Engineer: The target is the anti-sigma factor antagonist from Rubrobacter xylanophilus: MGILKVREEPGEVVVVGCEPGTALDAANSGELRERAGELLGRSSNLVFDMGGVTFLDSSAIGALVGLMRAARESGGDVRLARVGRDVRTIFELTRLDSVFGIYPSVAEAVRSFTESPGR

The starting design is a 63-residue minibinder: SMSLIEVARRLKEALESGDPEKIEELAKEFKEVVEKSGSGDELFDRNVKENSNKFIEYARKNQ

In silico complex, binder last:
Amino acid sequence: MGILKVREEPGEVVVVGCEPGTALDAANSGELRERAGELLGRSSNLVFDMGGVTFLDSSAIGALVGLMRAARESGGDVRLARVGRDVRTIFELTRLDSVFGIYPSVAEAVRSFTESPGR
Amino acid sequence: SMSLIEVARRLKEALESGDPEKIEELAKEFKEVVEKSGSGDELFDRNVKENSNKFIEYARKNQ
């Protein structure tokens, strides 16, 4: 049983999230890499819901960046929702806050594809 | 050893306070933590290295 929860939203957007309190790290970020093809087969417009992610390491960040690149190569994007303060700090220190579209809510991230569809 | 979350929090605090010795120390630790766990992404790793080196250079100029 994996840690990722996947659902489809209107406008052919797929939302990916985790159970509350998840440490997204090397022990479980492999699931994201393994399932990238499946997720992109459903849609190249992805929202990653970071709500409930309490810890993040560089392996998990690499997996997220890899998914984003694959989505963009398919004409879409990965947009992030509900990024907590500590995770946002990592993104700021590494300039990933300028690479990912980040939104306060899942709904806003999903709607962002209506206004700015993927590439 | 410190998690990526904790070292990032402390580095941000040091940058805000402007304490050069802490900035240099924590920027080095941030780089080491990222390298140790490995991201598998060359762009991210390069960004971390470049940004950490910029923090270290800033700190040394202001000691």
């Amino acid at each position: 049983m994996g840690i990722l929860k996947v659902r489809e939203e209107p406008g052919e957007v797929v939302v990916v999230g985790c159970e509350p309190g998840t440490a997204l790290d090397a022990a479980n970020s492999g699931e994201l890499r393994e399932r990238a093809g499946e997720l992109l087969g459903r849609s190249s417009n992805l929202v990653f819901d970071m709500g409930g992610v309490t810890f993040l390491d560089s392996s998990a960040i690499g997996a997220l960046v890899g998914l984003m690149r694959a989505a963009r190569e398919s004409g879409g994007d990965v947009r992030l929702a509900r990024v907590g303060r500590d995770v946002r700090t990592i993104f700021e220190l590494t300039r990933l806050d300028s690479v990912f579209g980040i939104y306060p809510s899942v709904a806003e991230a999903v709607r962002s594809f209506t206004e700015s569809p993927g590439r | 050893s410190m998690s990526l979350i904790e070292v990032a929090r402390r580095l941000k605090e040091a940058l805000e306070s402007g304490d050069p010795e802490k900035i240099e120390e924590l920027a080095k630790e941030f780089k080491e933590v990222v390298e140790k766990s490995g991201s598998g992404d060359e762009l991210f790793d390069r960004n971390v290295k470049e940004n950490s080196n910029k923090f270290i250079e800033y700190a040394r100029k202001n000691q």

What does the site look like?

Analyst: The target offers hydrophobic side chains, including F55, I61, V65, I90, L93 and L96, among polar ones such as S58, R69, D86, E92, T94 and R95. The binder meets them with three helices and a loop. Nothing here rests on measurement; structures and outcomes alike are predicted.

Engineer: Compare each variant with its parent, the best binder up to that point. Is I5M stronger or weaker?

Analyst: Neither; predicted binding is about equal, so the parent stays. In helix 1, methionine keeps isoleucine's contacts with target F55 and D86 and reaches target I90. Binder V34 loses its backbone hydrogen bond to target S58, which may cancel the gain.

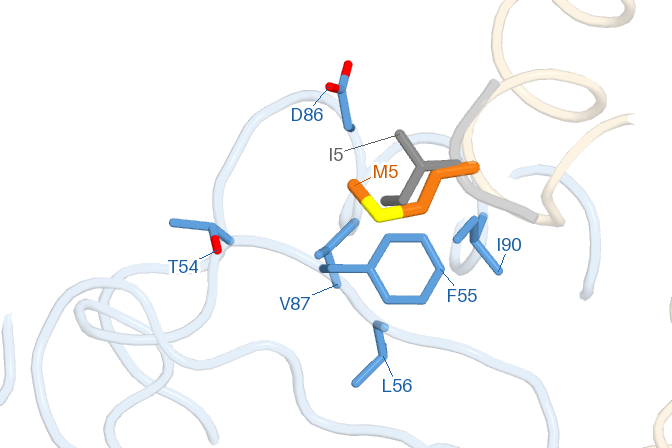
I5M near target F55, D86 and I90, with the old side chain gray, the new one orange and target residues blue. Here and below, any dashes link polar atoms that lie close in one sampled model; the discussion ignores those that don't recur across predictions.

Engineer: Is R9L+V34Q positive, negative or null for affinity?

Analyst: Strongly negative, by prediction. Leucine settles against target D86 and T89, which arginine only grazed, but removes a positive charge near that aspartate. Glutamine hydrogen-bonds to target S58 in place of valine's packing and backbone bond, and binder N51 leaves target R95. Either mutation could be responsible.

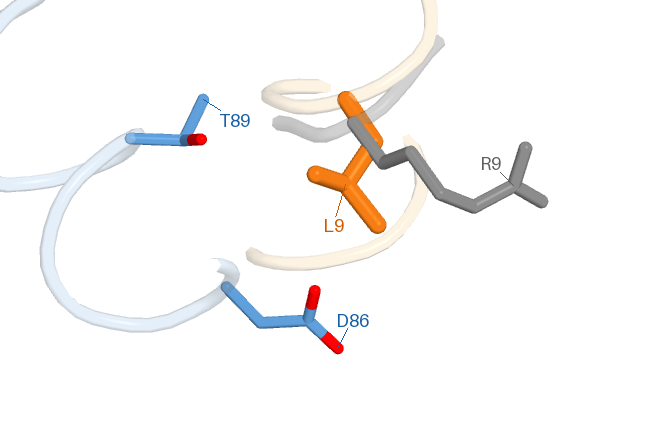
R9L beside target D86 and T89.

Engineer: Would I5E hurt the binder's grip?

Analyst: Yes, it is expected to weaken binding. Glutamate still lies against target F55 and D86, but its negative charge now sits close to the aspartate's. Repulsion is the likely cost.

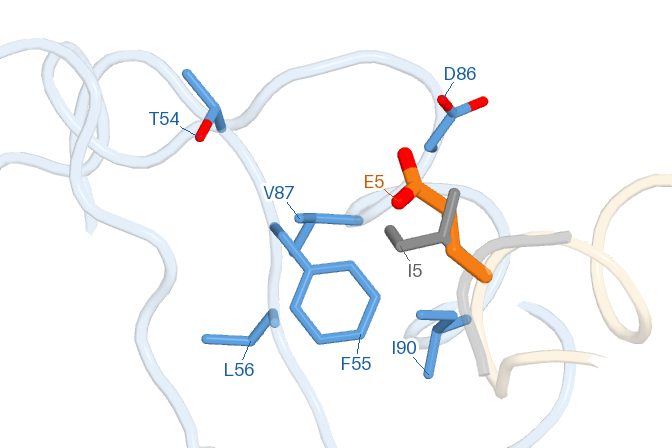
I5E with target F55 and D86.

Engineer: Which describes L43K better, stronger or weaker?

Analyst: Weaker, as modelled. The helix 3 leucine only brushes target R69. Lysine makes fuller contact, but that brings positive charges together, which probably outweighs the added packing.

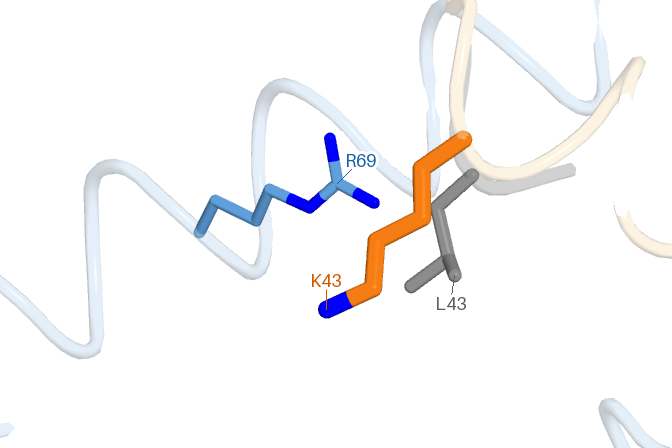
L43K next to target R69.

Engineer: How would you rate L11F+N51F for affinity?

Analyst: The prediction is a large loss. Both phenylalanines touch target L93, but position 51 gives up its hydrogen bond to that residue's backbone and its contact with target R95. Binder F55 also comes off target L93. The rings may crowd one another, though their effects cannot be separated.

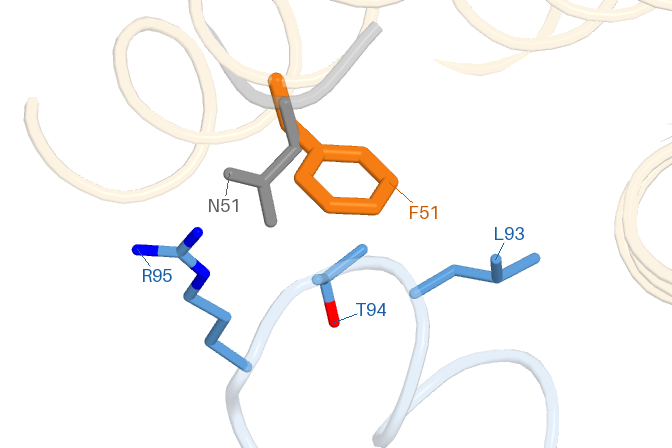
N51F alongside target L93, T94 and R95.

Engineer: Would I5T+S39A loosen the hold?

Analyst: Yes, predicted binding weakens. Threonine retains target F55 and D86 and adds a hydrogen bond to the backbone of target L56. In the binder's loop, alanine still touches target S58, but the backbone hydrogen bond to target R33 disappears, as does the one from binder V34 to target S58. Those losses may outweigh the new bond.

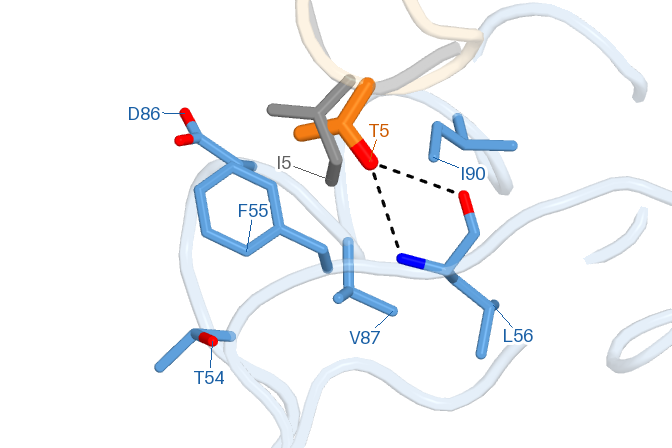
I5T near target F55, L56 and D86.

Engineer: Does F44M make a stronger or a weaker binder?

Analyst: Neither; it is computed to bind about equally. Phenylalanine reaches from helix 3 to target S58, I61, T94 and L96. Methionine keeps all but the last, so a long, flexible hydrophobic chain seems an adequate substitute. The parent is retained.

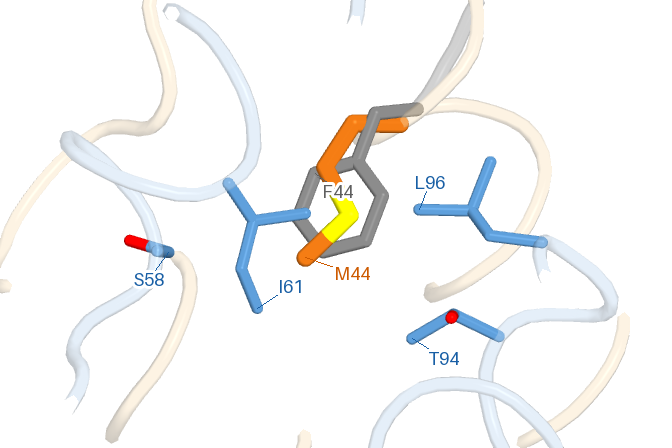
F44M among target S58, I61, T94 and L96.

Engineer: Rate S39L+F44S: positive, negative or null?

Analyst: Heavily negative in the prediction. No reliable bound arrangement emerges, so the new contacts are unknown. Serine is presumably too small and polar to fill phenylalanine's place, but replacing binder S39, which engaged target R33 and S58, could also matter.

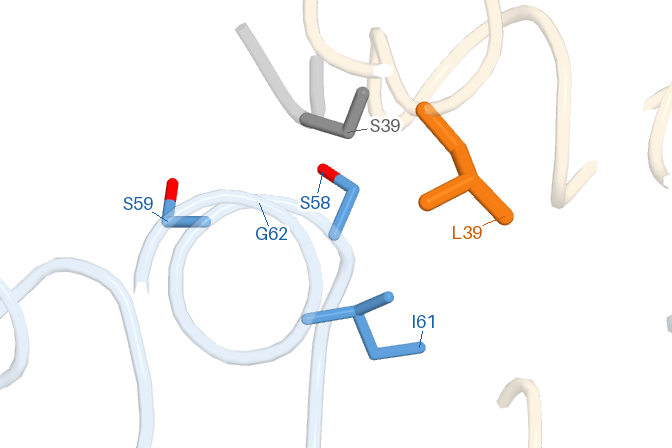
S39L with target S58, S59, I61 and G62.

Engineer: Would D41E hurt the grip?

Analyst: No, binding is expected to hold steady. Glutamate preserves the salt bridge to target R69 and the packing against target G62 and V65. It also touches target G66 and hydrogen-bonds to its backbone, without evident benefit, so the parent keeps aspartate.

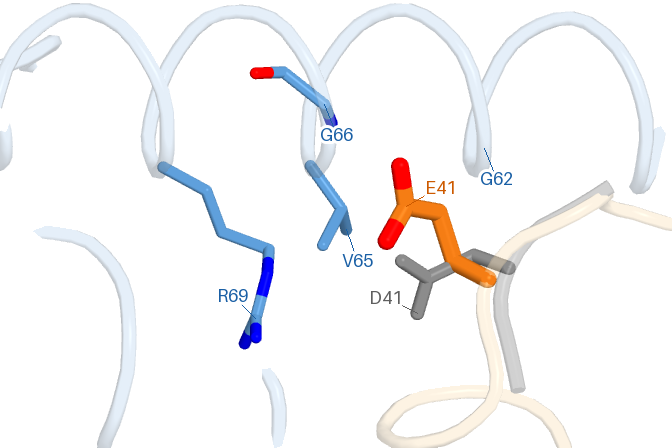
D41E beside target G62, V65, G66 and R69.

Engineer: Is K12L+F30H stronger or weaker than the parent?

Analyst: Far weaker, by prediction. In the parent, K12 rests on target T89 and forms a salt bridge with target E92, while binder F30 covers target L93 and T94. The variant cannot be placed with confidence. Losing the charge pair and making the ring more polar are both plausible causes.

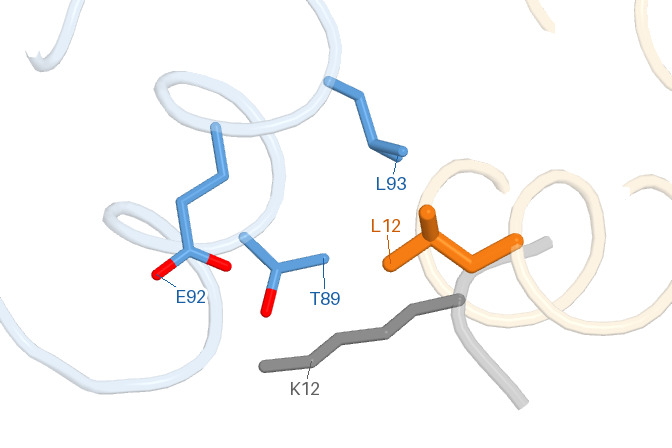
K12L laid onto the parent's pose, with target T89, E92 and L93.

Engineer: What is your rating for F55E on the binder?

Analyst: Negative for predicted affinity. This helix 3 phenylalanine leans on target L93, which glutamate scarcely reaches. A charged group is probably a poor partner for that leucine.

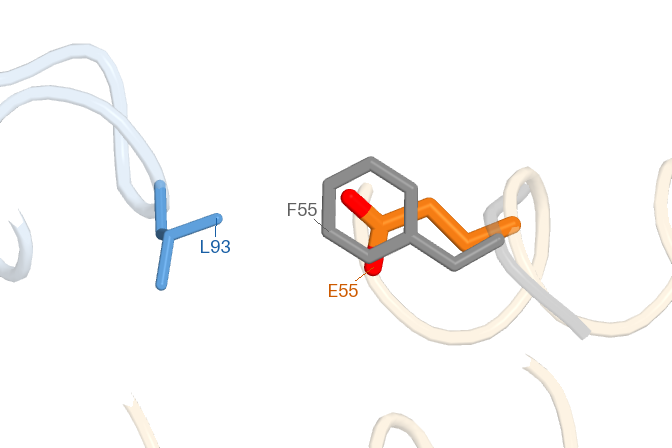
Binder mutation F55E next to target L93.

Engineer: Would N51M weaken the hold?

Analyst: No, it is predicted to improve it, and this variant becomes the parent. Asparagine's hydrogen bond to the backbone of target L93 goes, while methionine keeps contact with target R95 and adds target T94. Flexible nonpolar packing appears worth more here than that bond. Phenylalanine, in the earlier pair, touched target L93 instead.

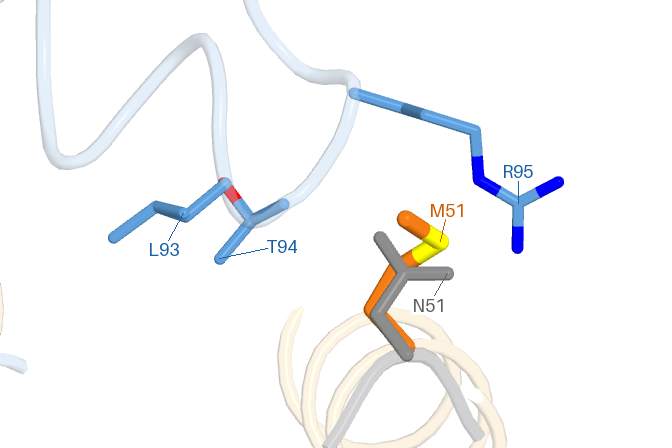
N51M with target L93, T94 and R95.

Engineer: On this parent, is I5M stronger or weaker?

Analyst: Again neither, as computed, so isoleucine stays. Methionine adds target T54, L56 and I90 to its neighbors, while binder V34 stops packing against target S58. A broader footprint does not necessarily make a better design.

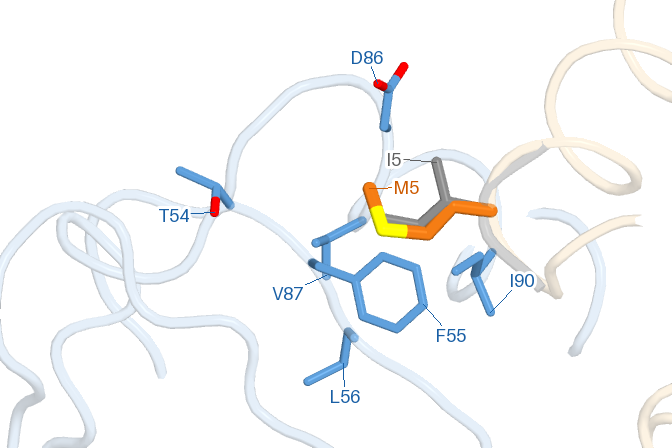
I5M among target T54, F55, L56, D86 and I90.

Engineer: Is G38H positive, negative or null?

Analyst: Most likely null in predicted affinity, and it is not carried forward. In this parent the loop glycine only skims target S58 and S59, and histidine just grazes the latter. The ring seems to find little to engage.

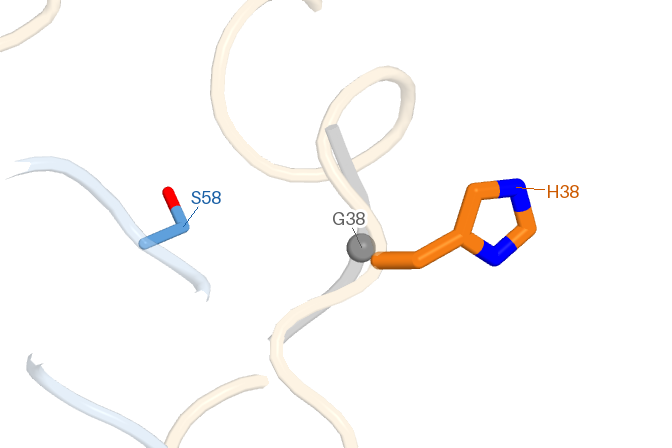
G38H near target S58.

Engineer: Would L15E cost any grip?

Analyst: No, modelled binding stays about level, and the parent stands. Leucine hardly reaches target L93, and glutamate has no lasting contact, suggesting a peripheral position. Binder F30, D41 and M51 each shed some packing; the contacts do not explain why that is tolerated.

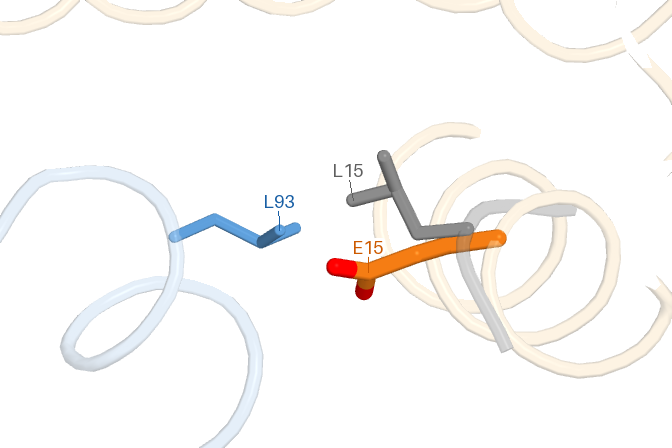
L15E with target L93.

Engineer: Which fits L11F+K12E, stronger or weaker?

Analyst: Much weaker, as predicted. Position 11 still meets target L93. Glutamate hydrogen-bonds to target T89 but forfeits the salt bridge with target E92, and binder M51 comes away from target T94 and R95. Charge reversal is a natural suspect, but L11F also appears in another poor variant, and neither is tried alone.

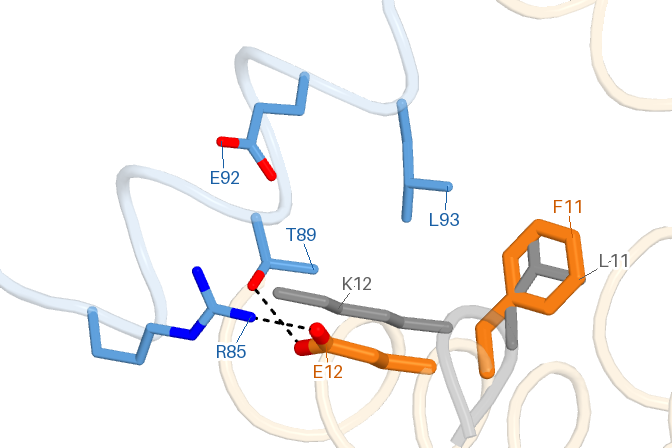
L11F+K12E beside target T89, E92 and L93.

Engineer: How does A8Y rate for affinity?

Analyst: Sharply negative, as computed. Alanine sits against target I90. Tyrosine spreads over target D86, T89, I90 and L93, but its helix 1 neighbors pay: binder L4 loses target I90, binder I5 loses target D86, and binder L11 loses target L93. Despite new contacts near the binder's N-terminus, the ring probably wedges the helix out of position.

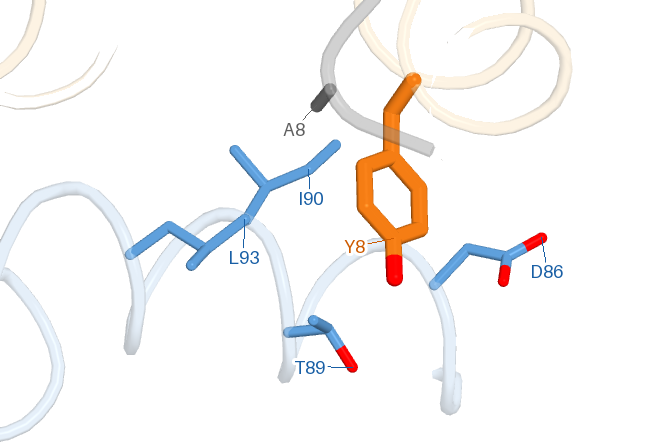
A8Y among target D86, T89, I90 and L93.

Engineer: Would D41S+F55Y hurt binding?

Analyst: No, predicted binding improves, and both mutations join the parent. Serine keeps target V65 but gives up target G62 and the salt bridge to target R69. Tyrosine preserves the ring's contact with target L93 and hydrogen-bonds to its backbone, as binder N51 did originally. That bond is a plausible gain, but neither mutation can be credited alone.

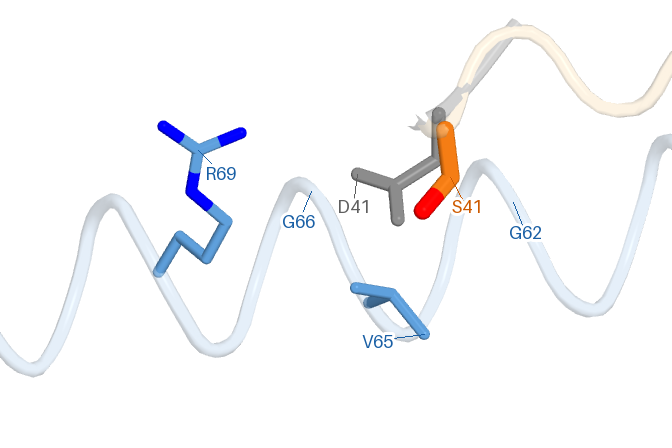
D41S with target G62, V65, G66 and R69.

Engineer: Is L43Q+F44I a stronger binder or a weaker one?

Analyst: A far weaker one, by prediction. Binder L43 rests on target V65 in this parent, whereas glutamine makes only glancing contacts. Isoleucine touches target I61 and V65 but misses target S58, T94 and L96, perhaps because it is shorter than phenylalanine or methionine. Binder Y55 also loses its hydrogen bond. Both mutations may contribute.

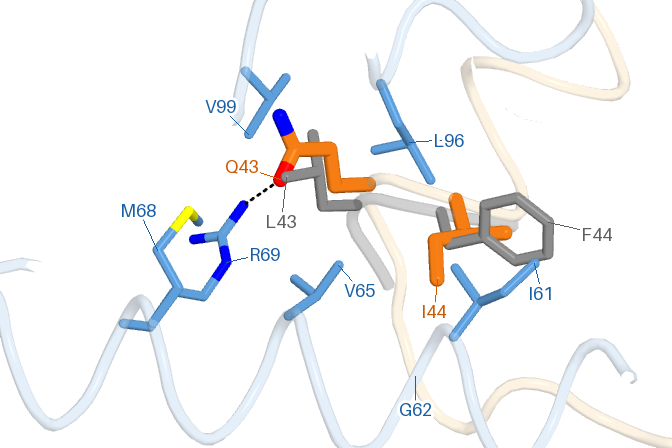
L43Q+F44I near target I61, V65, R69 and L96.

Engineer: Which design is best overall?

Analyst: The one carrying D41S+N51M+F55Y, predicted to be far better than the start, with a confidently modelled interface: SMSLIEVARRLKEALESGDPEKIEELAKEFKEVVEKSGSGSELFDRNVKEMSNKYIEYARKNQ

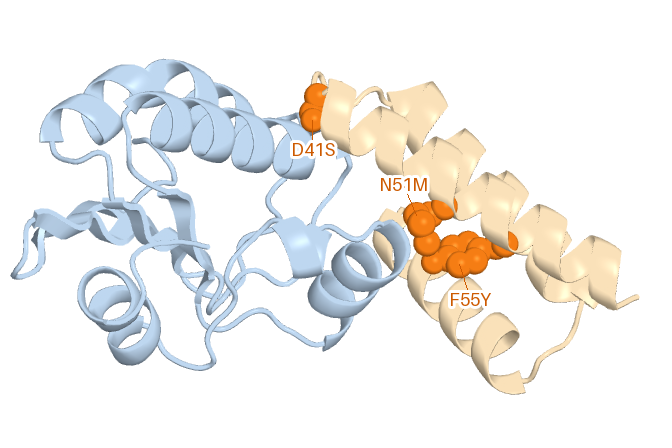
The final complex, with the target pale blue, the binder pale orange and side chains that differ from the start as orange spheres.

Engineer: What does this target want from a binder?

Analyst: The predictions favor hydrophobic coverage of target I90, L93 and T94. On helix 1, that means binder L4 and L11, isoleucine or methionine at 5, and a small residue at 8. Binder K12 pairs with target E92 and binder F30 covers target L93 and T94, though neither is changed alone. Binder S37 and S39 supply hydrogen bonds to target S58 and R33, respectively.

On helix 3, they favor phenylalanine or methionine at 44, methionine at 51 and an aromatic ring at 55, best as tyrosine together with serine at 41. The salt bridge to target R69 is dispensable in that combination. They disfavor an acid at 5 beside target D86, lysine at 43 beside target R69, glutamate at 55 and a bulky ring at 8, where added contacts come at the expense of neighboring ones.